An arginine on a helix, with hydrophobic side chains close by, marked the binding site on the target, a DUF982 domain-containing protein from the Rhizobium/Agrobacterium group. The binder was a nanobody, numbered here sequentially along its chain. Every structure and binding effect described below was predicted by computer rather than measured.

Target: MPFQSRYRPLVDSSWGNWDKPINLRLGRSSTHVVHSPQEALKLMSSEWPGERGDSYHQARRACLAFLKRQASPAQVRRAFLVAAAETGLLH

Starting nanobody: QVQLVESGGGLVQAGGSLRLSCAASGFTFSIDLMAWYRQAPGKEREWVAAINVNGNSAKYADSVKGRFTISRDNAKNTVYLQMNSLKPEDTAVYYCYVLTDDEYWGQGTQVTVSA

Computed backbone of the complex, before any changes:
């Protein structure tokens, strides 16, 4: 097994942060900046508008895999972007 | 070098049609999703339509549903937007969006719909 992602997320939420955060618009006045897989998972669990289709579930699985050290922040970012872009949430 | 080349914009009368194209090249990763956005003068950029890598899932903003059709040709790495029943409200700069390992935006192509 590769020795990636041995570190737990730190109390400092900067661990796992993407170099380029993702801007979303989730409603008329609901704008969010997402910096990490952990923030993405939280937002997907509580505030995701509309249909939770295949791309949503793939992104959610990627977030969970990241917490298990089985996916990189970049892999999660890509899956999350697919879910967001496919449904017009990117701002 | 990653390049997105949009074409097909122009001036058209209300009720008319246009077909936009965006050819993508220079990517080292597979393309996961392609989309169109638009921005009218003085407004925020808004999403228009998106299509997944297989071309079997296309989604549209409510304002264009039933009038616009997004499609893609994976052999040419090209996305299309067929715009029918155009209205003056569709006047905007239309931007191609391509998602691979990163996000890429085209330079935009002007669409002007006269009454």
């Amino acid at each position: 097994m590769p020795f990636q992602s041995r570190y737990r997320p730190l109390v400092d939420s900067s661990w796992g942060n993407w170099d380029k955060p993702i801007n979303l618009r989730l409603g008329r006045s609901s704008t969010h900046v997402v910096h990490s897989p952990q923030e993405a998972l939280k937002l997907m669990s509580s505030e995701w508008p509309g249909e939770r289709g295949d791309s949503y579930h793939q992104a959610r699985r990627a977030c969970l895999a990241f917490l298990k050290r089985q996916a990189s922040p970049a892999q999660v970012r890509r899956a999350f972007l697919v879910a967001a872009a496919e449904t017009g949430l990117l701002h | 070098q990653v390049q997105l080349v949009e074409s097909g914009g122009g001036l058209v009368q209300a009720g008319g049609s246009l077909r936009l194209s965006c050819a993508a090249s220079g990517f080292t990763f597979s393309i996961d999703l392609m989309a169109w956005y638009r921005q009218a003068p003085g407004k925020e950029r808004e999403w228009v339509a998106a299509i997944n890598v297989n071309g079997n899932s296309a989604k549209y903003a409510d304002s264009v549903k039933g009038r616009f059709t997004i499609s893609r040709d994976n052999a040419k790495n090209t996305v299309y937007l067929q715009m029918n029943s155009l209205k003056p409200e569709d006047t905007a700069v239309y931007y191609c969006y391509v998602l691979t390992d990163d996000e890429y935006w085209g330079q935009g192509t002007q669409v002007t719909v006269s009454a």

That arginine, target R78, met the nanobody's CDR1 and CDR3 loops. Beside it lay target R77 and a nonpolar patch of L81, V82 and A85, followed by E86. Each design was made from the current lead, initially the starting nanobody, and compared with it. Mutations always refer to the binder.

## Design 1: S57->T

S57, in CDR2, only grazed target E86. The model rated S57->T as probably a neutral change. Threonine grazed E86 too, so its extra methyl group apparently found little to do. The lead was unchanged.

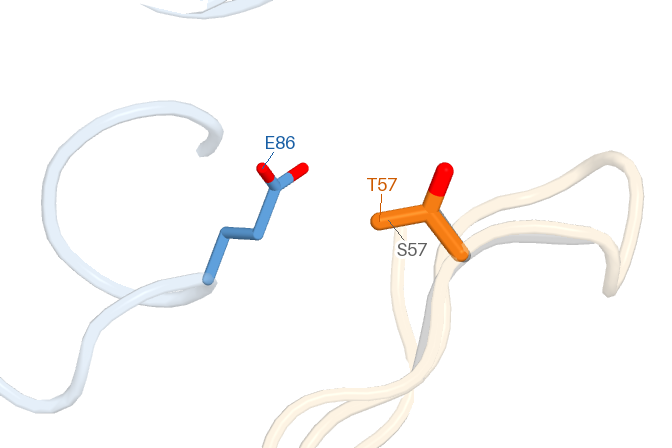
S57->T beside target E86, with the old side chain gray, the new one orange and the target blue. These views use one predicted model apiece and draw its polar contacts as dashes; the discussion ignores those that don't recur across predictions.

## Design 2: L99->D

L99, in CDR3, rested against target L81 and V82. Once L99->D was in the sequence, predicted affinity was far lower, and the mutation was dropped. The variant could not be placed reliably on the target. Burying a carboxylate against hydrocarbon probably cost it water without offering a polar partner.

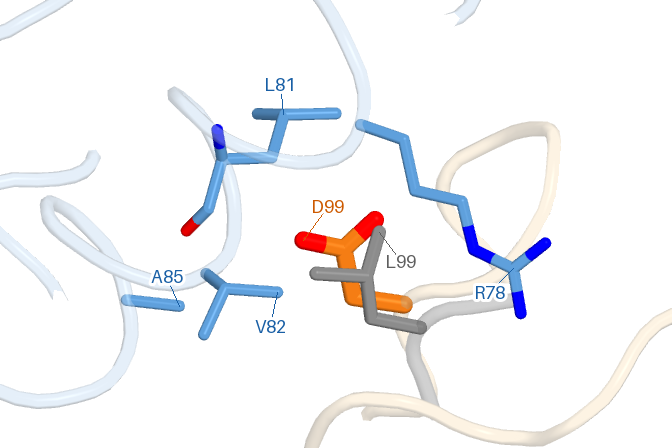
L99->D overlaid on the lead's pose, with target R78, L81, V82 and A85.

## Design 3: D32->E

D32, in CDR1, formed a salt bridge with target R78 and lay against both R78 and V82. Set against the current lead, the D32->E variant was predicted to bind far more weakly, and it was discarded. No dependable pose emerged. Since the charge was preserved, the extra methylene probably disrupted a close fit.

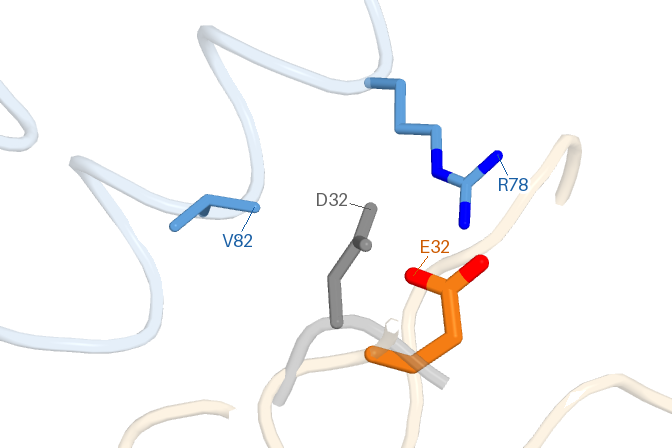
D32->E overlaid on the lead's pose, with target R78 and V82.

## Design 4: L33->N

L33, in CDR1, covered target V82, A85 and E86. According to the prediction, L33->N made the binder much worse at holding the target, so leucine stayed. The binding mode became uncertain. Asparagine is close to leucine in size, which suggested that its polar amide was the difficulty on this largely nonpolar surface.

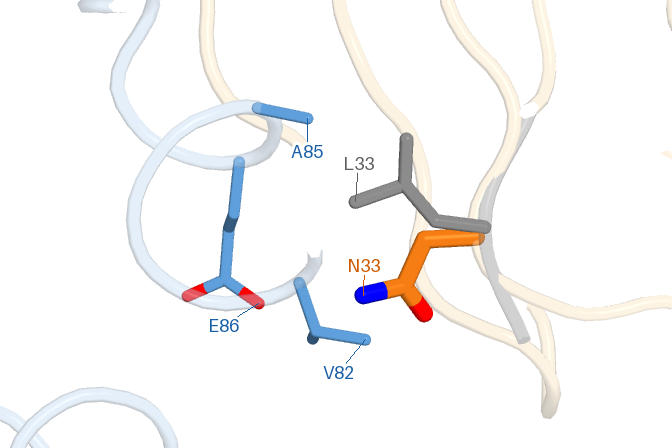
L33->N overlaid on the lead's pose, with target V82, A85 and E86.

## Design 5: Y97->D

Y97, at the base of CDR3, leaned on target A85 and L90. Under Y97->D, the modelled interaction was strongly disfavoured, and the lead stood. The model found no convincing placement. A short, charged side chain was presumably a poor substitute for a ring covering two hydrophobic residues.

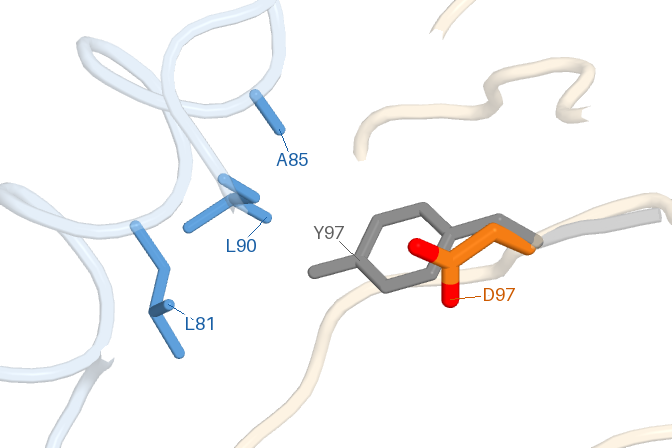
Y97->D overlaid on the lead's pose, with target L81, A85 and L90.

## Design 6: F29->E + E103->D

F29, in CDR1, brushed target R78, while E103, in CDR3, paired with R77 and lay against L81. The model suggested that F29->E + E103->D hindered recognition of the target, and neither was kept.

E29 made no lasting contact. D103 paired with target K20 instead, giving up R77 and L81, and binder K59 lost its contact with target T87. The shorter acid may have lacked the reach, although either mutation could have been responsible.

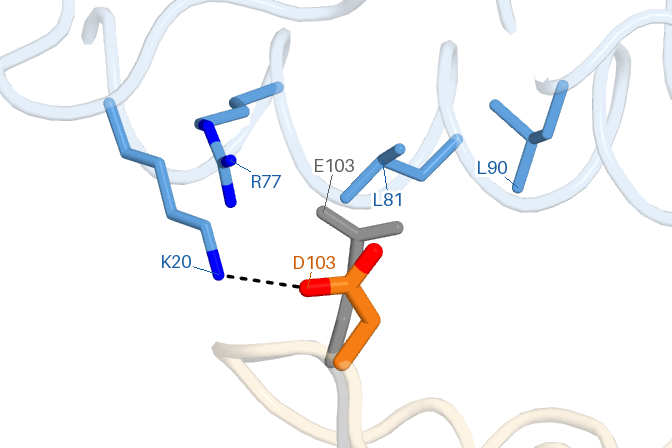
E103->D with target K20, R77, L81 and L90.

## Design 7: S57->T + T100->S

S57 lightly touched target E86, and T100, in CDR3, made a backbone hydrogen bond to R78. The model rated S57->T + T100->S as probably a better binder, and this design became the current lead.

S100 kept the backbone bond, T57 had no stable contact, and binder K59 left target T87. These contacts did not explain the gain. Because S57->T alone had been neutral, T100->S was the likelier source, though the two may have acted together.

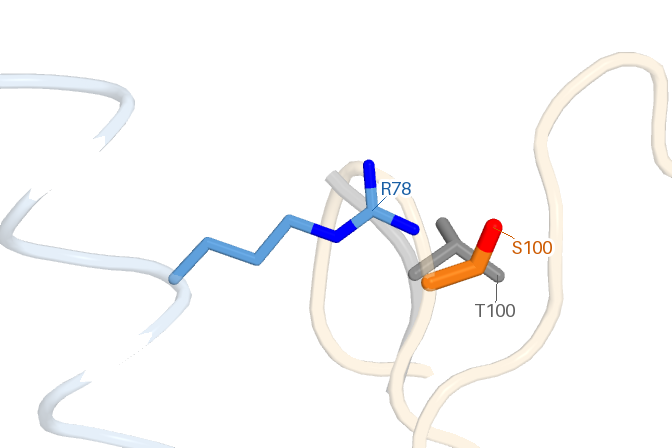
T100->S beside target R78.

## Design 8: D101->S + E103->V

D101, in CDR3, skimmed target R78, and E103 held its salt bridge to R77 and its contact with L81. With D101->S + E103->V in the sequence, computed affinity was much lower, and both were dropped.

S101 only brushed target R77, and V103 only brushed L90. Removing two negative charges near two arginines plausibly weakened the attraction, but the separate contributions were unknown.

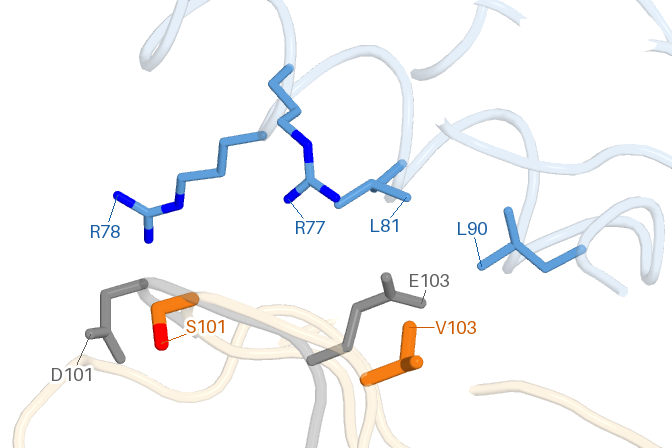
D101->S + E103->V with target R77, R78, L81 and L90.

## Design 9: F29->S

In the current lead, F29 had no persistent contact with the target. Compared with that lead, the F29->S variant was predicted to bind more tightly, and it took over.

S29 formed a hydrogen bond to target R78. A small hydroxyl can accept such a bond from arginine, as a phenyl ring cannot, which may have explained the gain.

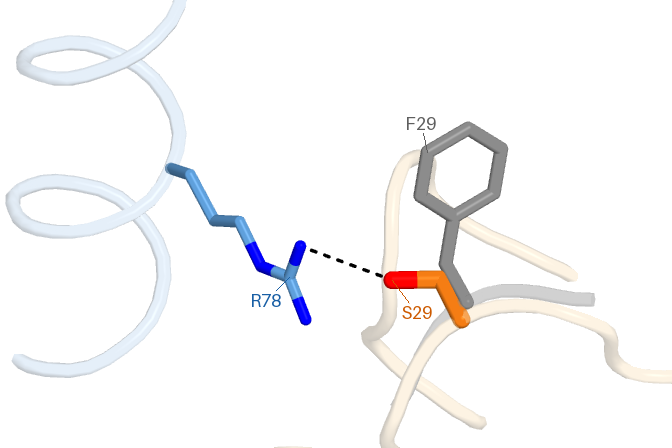
F29->S beside target R78.

## Design 10: N54->R

N54, in CDR2, did not consistently reach the target. According to the prediction, N54->R left the binder about as good at holding it, and the lead was retained. R54 also stayed clear, which probably explained the indifference. Elsewhere, binder D102 regained a salt bridge to target R77 without evident benefit.

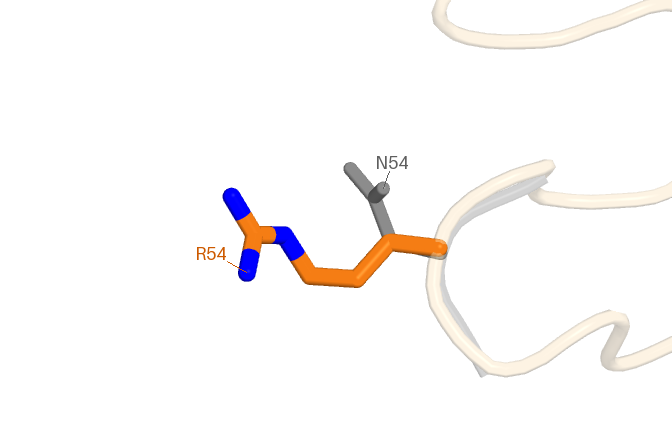
N54->R, with no target residue near enough to be drawn.

## Design 11: S30->P

S30, in CDR1, hydrogen-bonded to target R78 through both backbone and side chain. Under S30->P, the modelled interaction was essentially unaffected, so serine remained. Proline lost the hydroxyl's bond but kept the backbone one, as its carbonyl could still act as an acceptor. The hydroxyl therefore seemed dispensable.

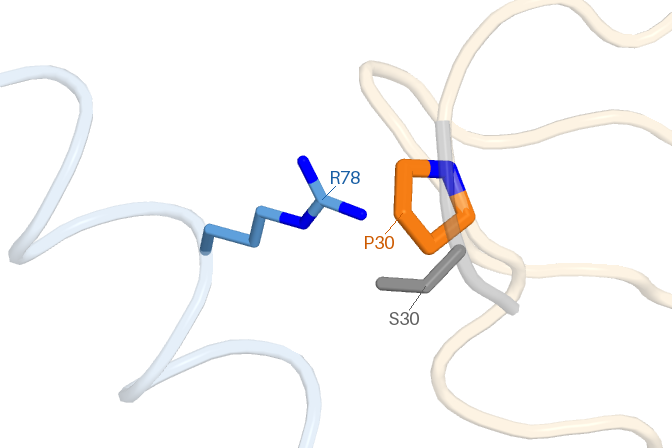
S30->P beside target R78.

## Design 12: L99->V

L99 still sat against target L81 and V82. The model suggested that L99->V enhanced recognition of the target, and this variant became the current lead.

Valine kept both contacts. In addition, binder L33 regained contact with target V82, framework Y37 hydrogen-bonded to the backbone of target L90, and framework E44 settled against target H91. A smaller side chain that remained hydrophobic, unlike the earlier aspartate, may have let the surfaces close more snugly.

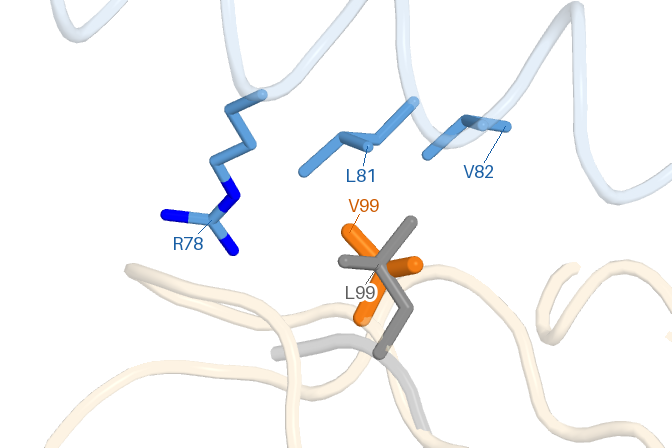
L99->V with target R78, L81 and V82.

## Design 13: S29->L + Y97->D

S29 now only skimmed target R78, while Y97 covered A85 and L90. The model rated S29->L + Y97->D as probably a much worse binder, and the pair was rejected. No reliable complex was obtained. Y97->D had done the same alone, so it was a sufficient explanation, and little could be learned about L29.

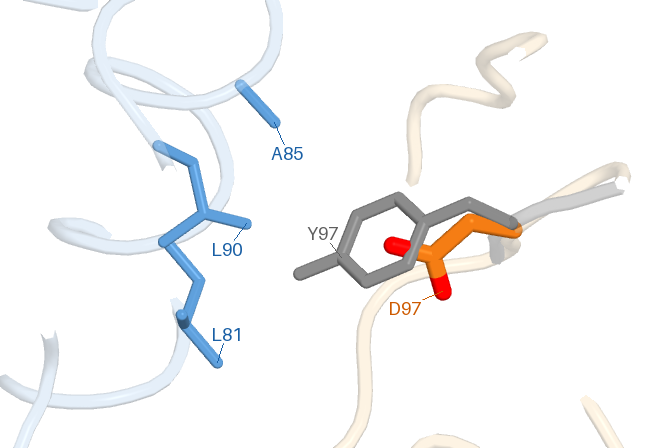
Y97->D overlaid on the lead's pose, with target L81, A85 and L90.

## Design 14: A50->N

A50, in CDR2, sat against target E86. Once A50->N was introduced, expected affinity fell sharply, so alanine stayed.

N50 still touched E86, but binder Y37 lost its bond to the target's L90 backbone. Binder W47 lost both its bond to the A85 backbone and its contact with T87. The larger residue probably wedged the framework away from the target.

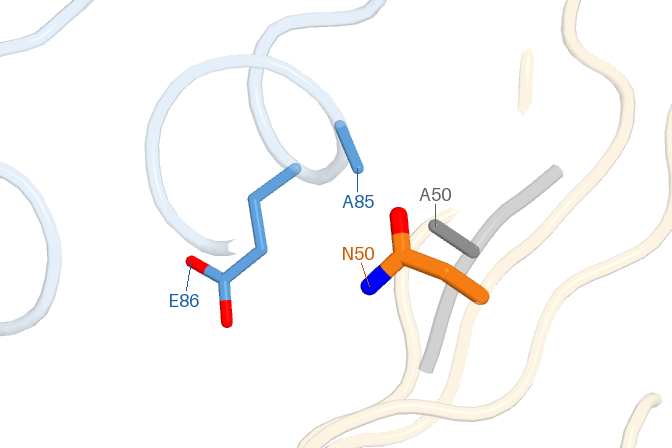
A50->N with target A85 and E86.

## Design 15: Y97->M + E103->V

Y97 lay on target A85 and L90, and E103 engaged R77 and L81. This variant and the current lead were predicted to bind about equally, and the lead was kept.

M97 only grazed A85 and L90, while V103 retained L81 without the salt bridge. Binder L33, E44 and W47 lost their packing on target V82, packing on H91 and bond to A85, respectively. The contacts did not explain why these losses were tolerated. Evidently neither the ring nor the salt bridge was indispensable in this combination, which cast some suspicion on D101->S in design 8.

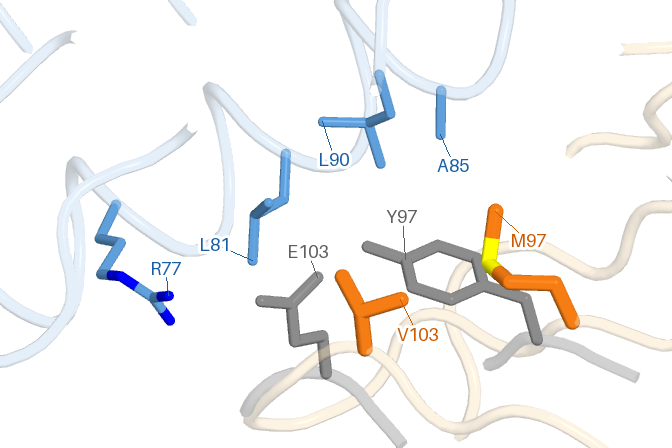
Y97->M + E103->V with target R77, L81, A85 and L90.

## Design 16: E103->T

E103 again started out paired with target R77 and resting on L81. According to the prediction, E103->T made the binder worse at holding the target, and it was not adopted.

T103 kept L81 but lost the salt bridge, and binder L33, E44 and W47 suffered the same losses as in design 15. Since that design had fared acceptably, lost charge was at most a partial explanation. Valine may have suited L81 better than polar threonine, or M97 may have compensated.

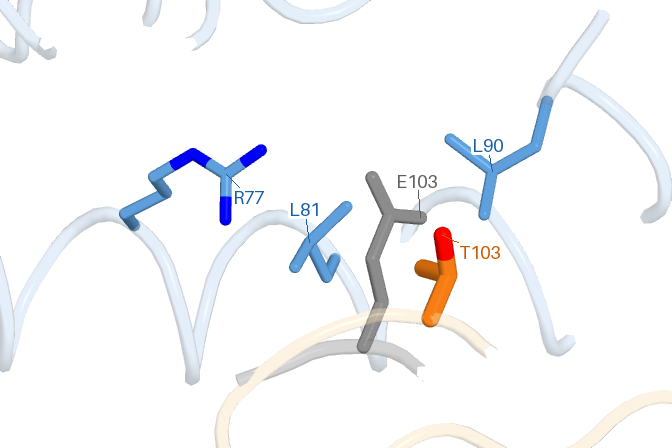
E103->T with target R77, L81 and L90.

## What the target wanted

The best design overall was design 12, carrying F29->S + S57->T + L99->V + T100->S. It had a confidently modelled interface and was predicted to bind far better than the starting nanobody.

Final nanobody: QVQLVESGGGLVQAGGSLRLSCAASGFTSSIDLMAWYRQAPGKEREWVAAINVNGNTAKYADSVKGRFTISRDNAKNTVYLQMNSLKPEDTAVYYCYVVSDDEYWGQGTQVTVSA

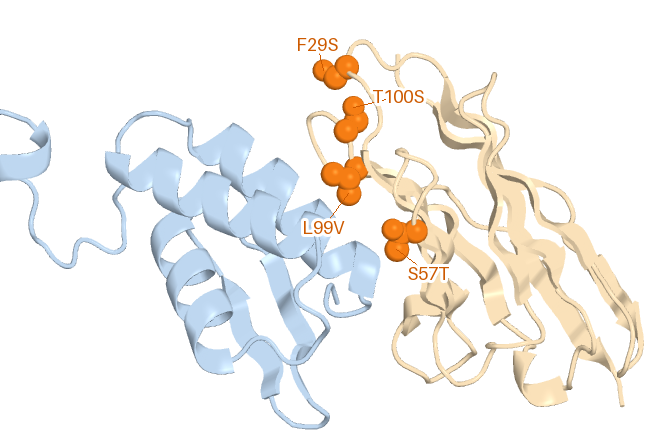
The final complex, with the target pale blue, the binder pale orange and the mutated side chains as orange spheres.

The predictions favoured a nonpolar centre over target L81, V82, A85 and L90: leucine at binder position 33, valine over leucine at 99, and tyrosine at 97, where methionine was tolerated in one combination. Against target E86, they favoured a small alanine at 50, beside the framework contacts of Y37 and W47.

Around target R78, they favoured aspartate at 32, serine at 29 and probably at 100, and backbone hydrogen bonds from 30 and 100. Binder D102 and E103 paired with target R77, and glutamate remained the safest choice at 103. Positions 30, 54 and 57 tolerated the substitutions tried.

The changes predicted to be most worth avoiding were aspartate at 97 or 99, asparagine at 33 or 50, a longer acid at 32, and removal of the acids at 101 and 103 together.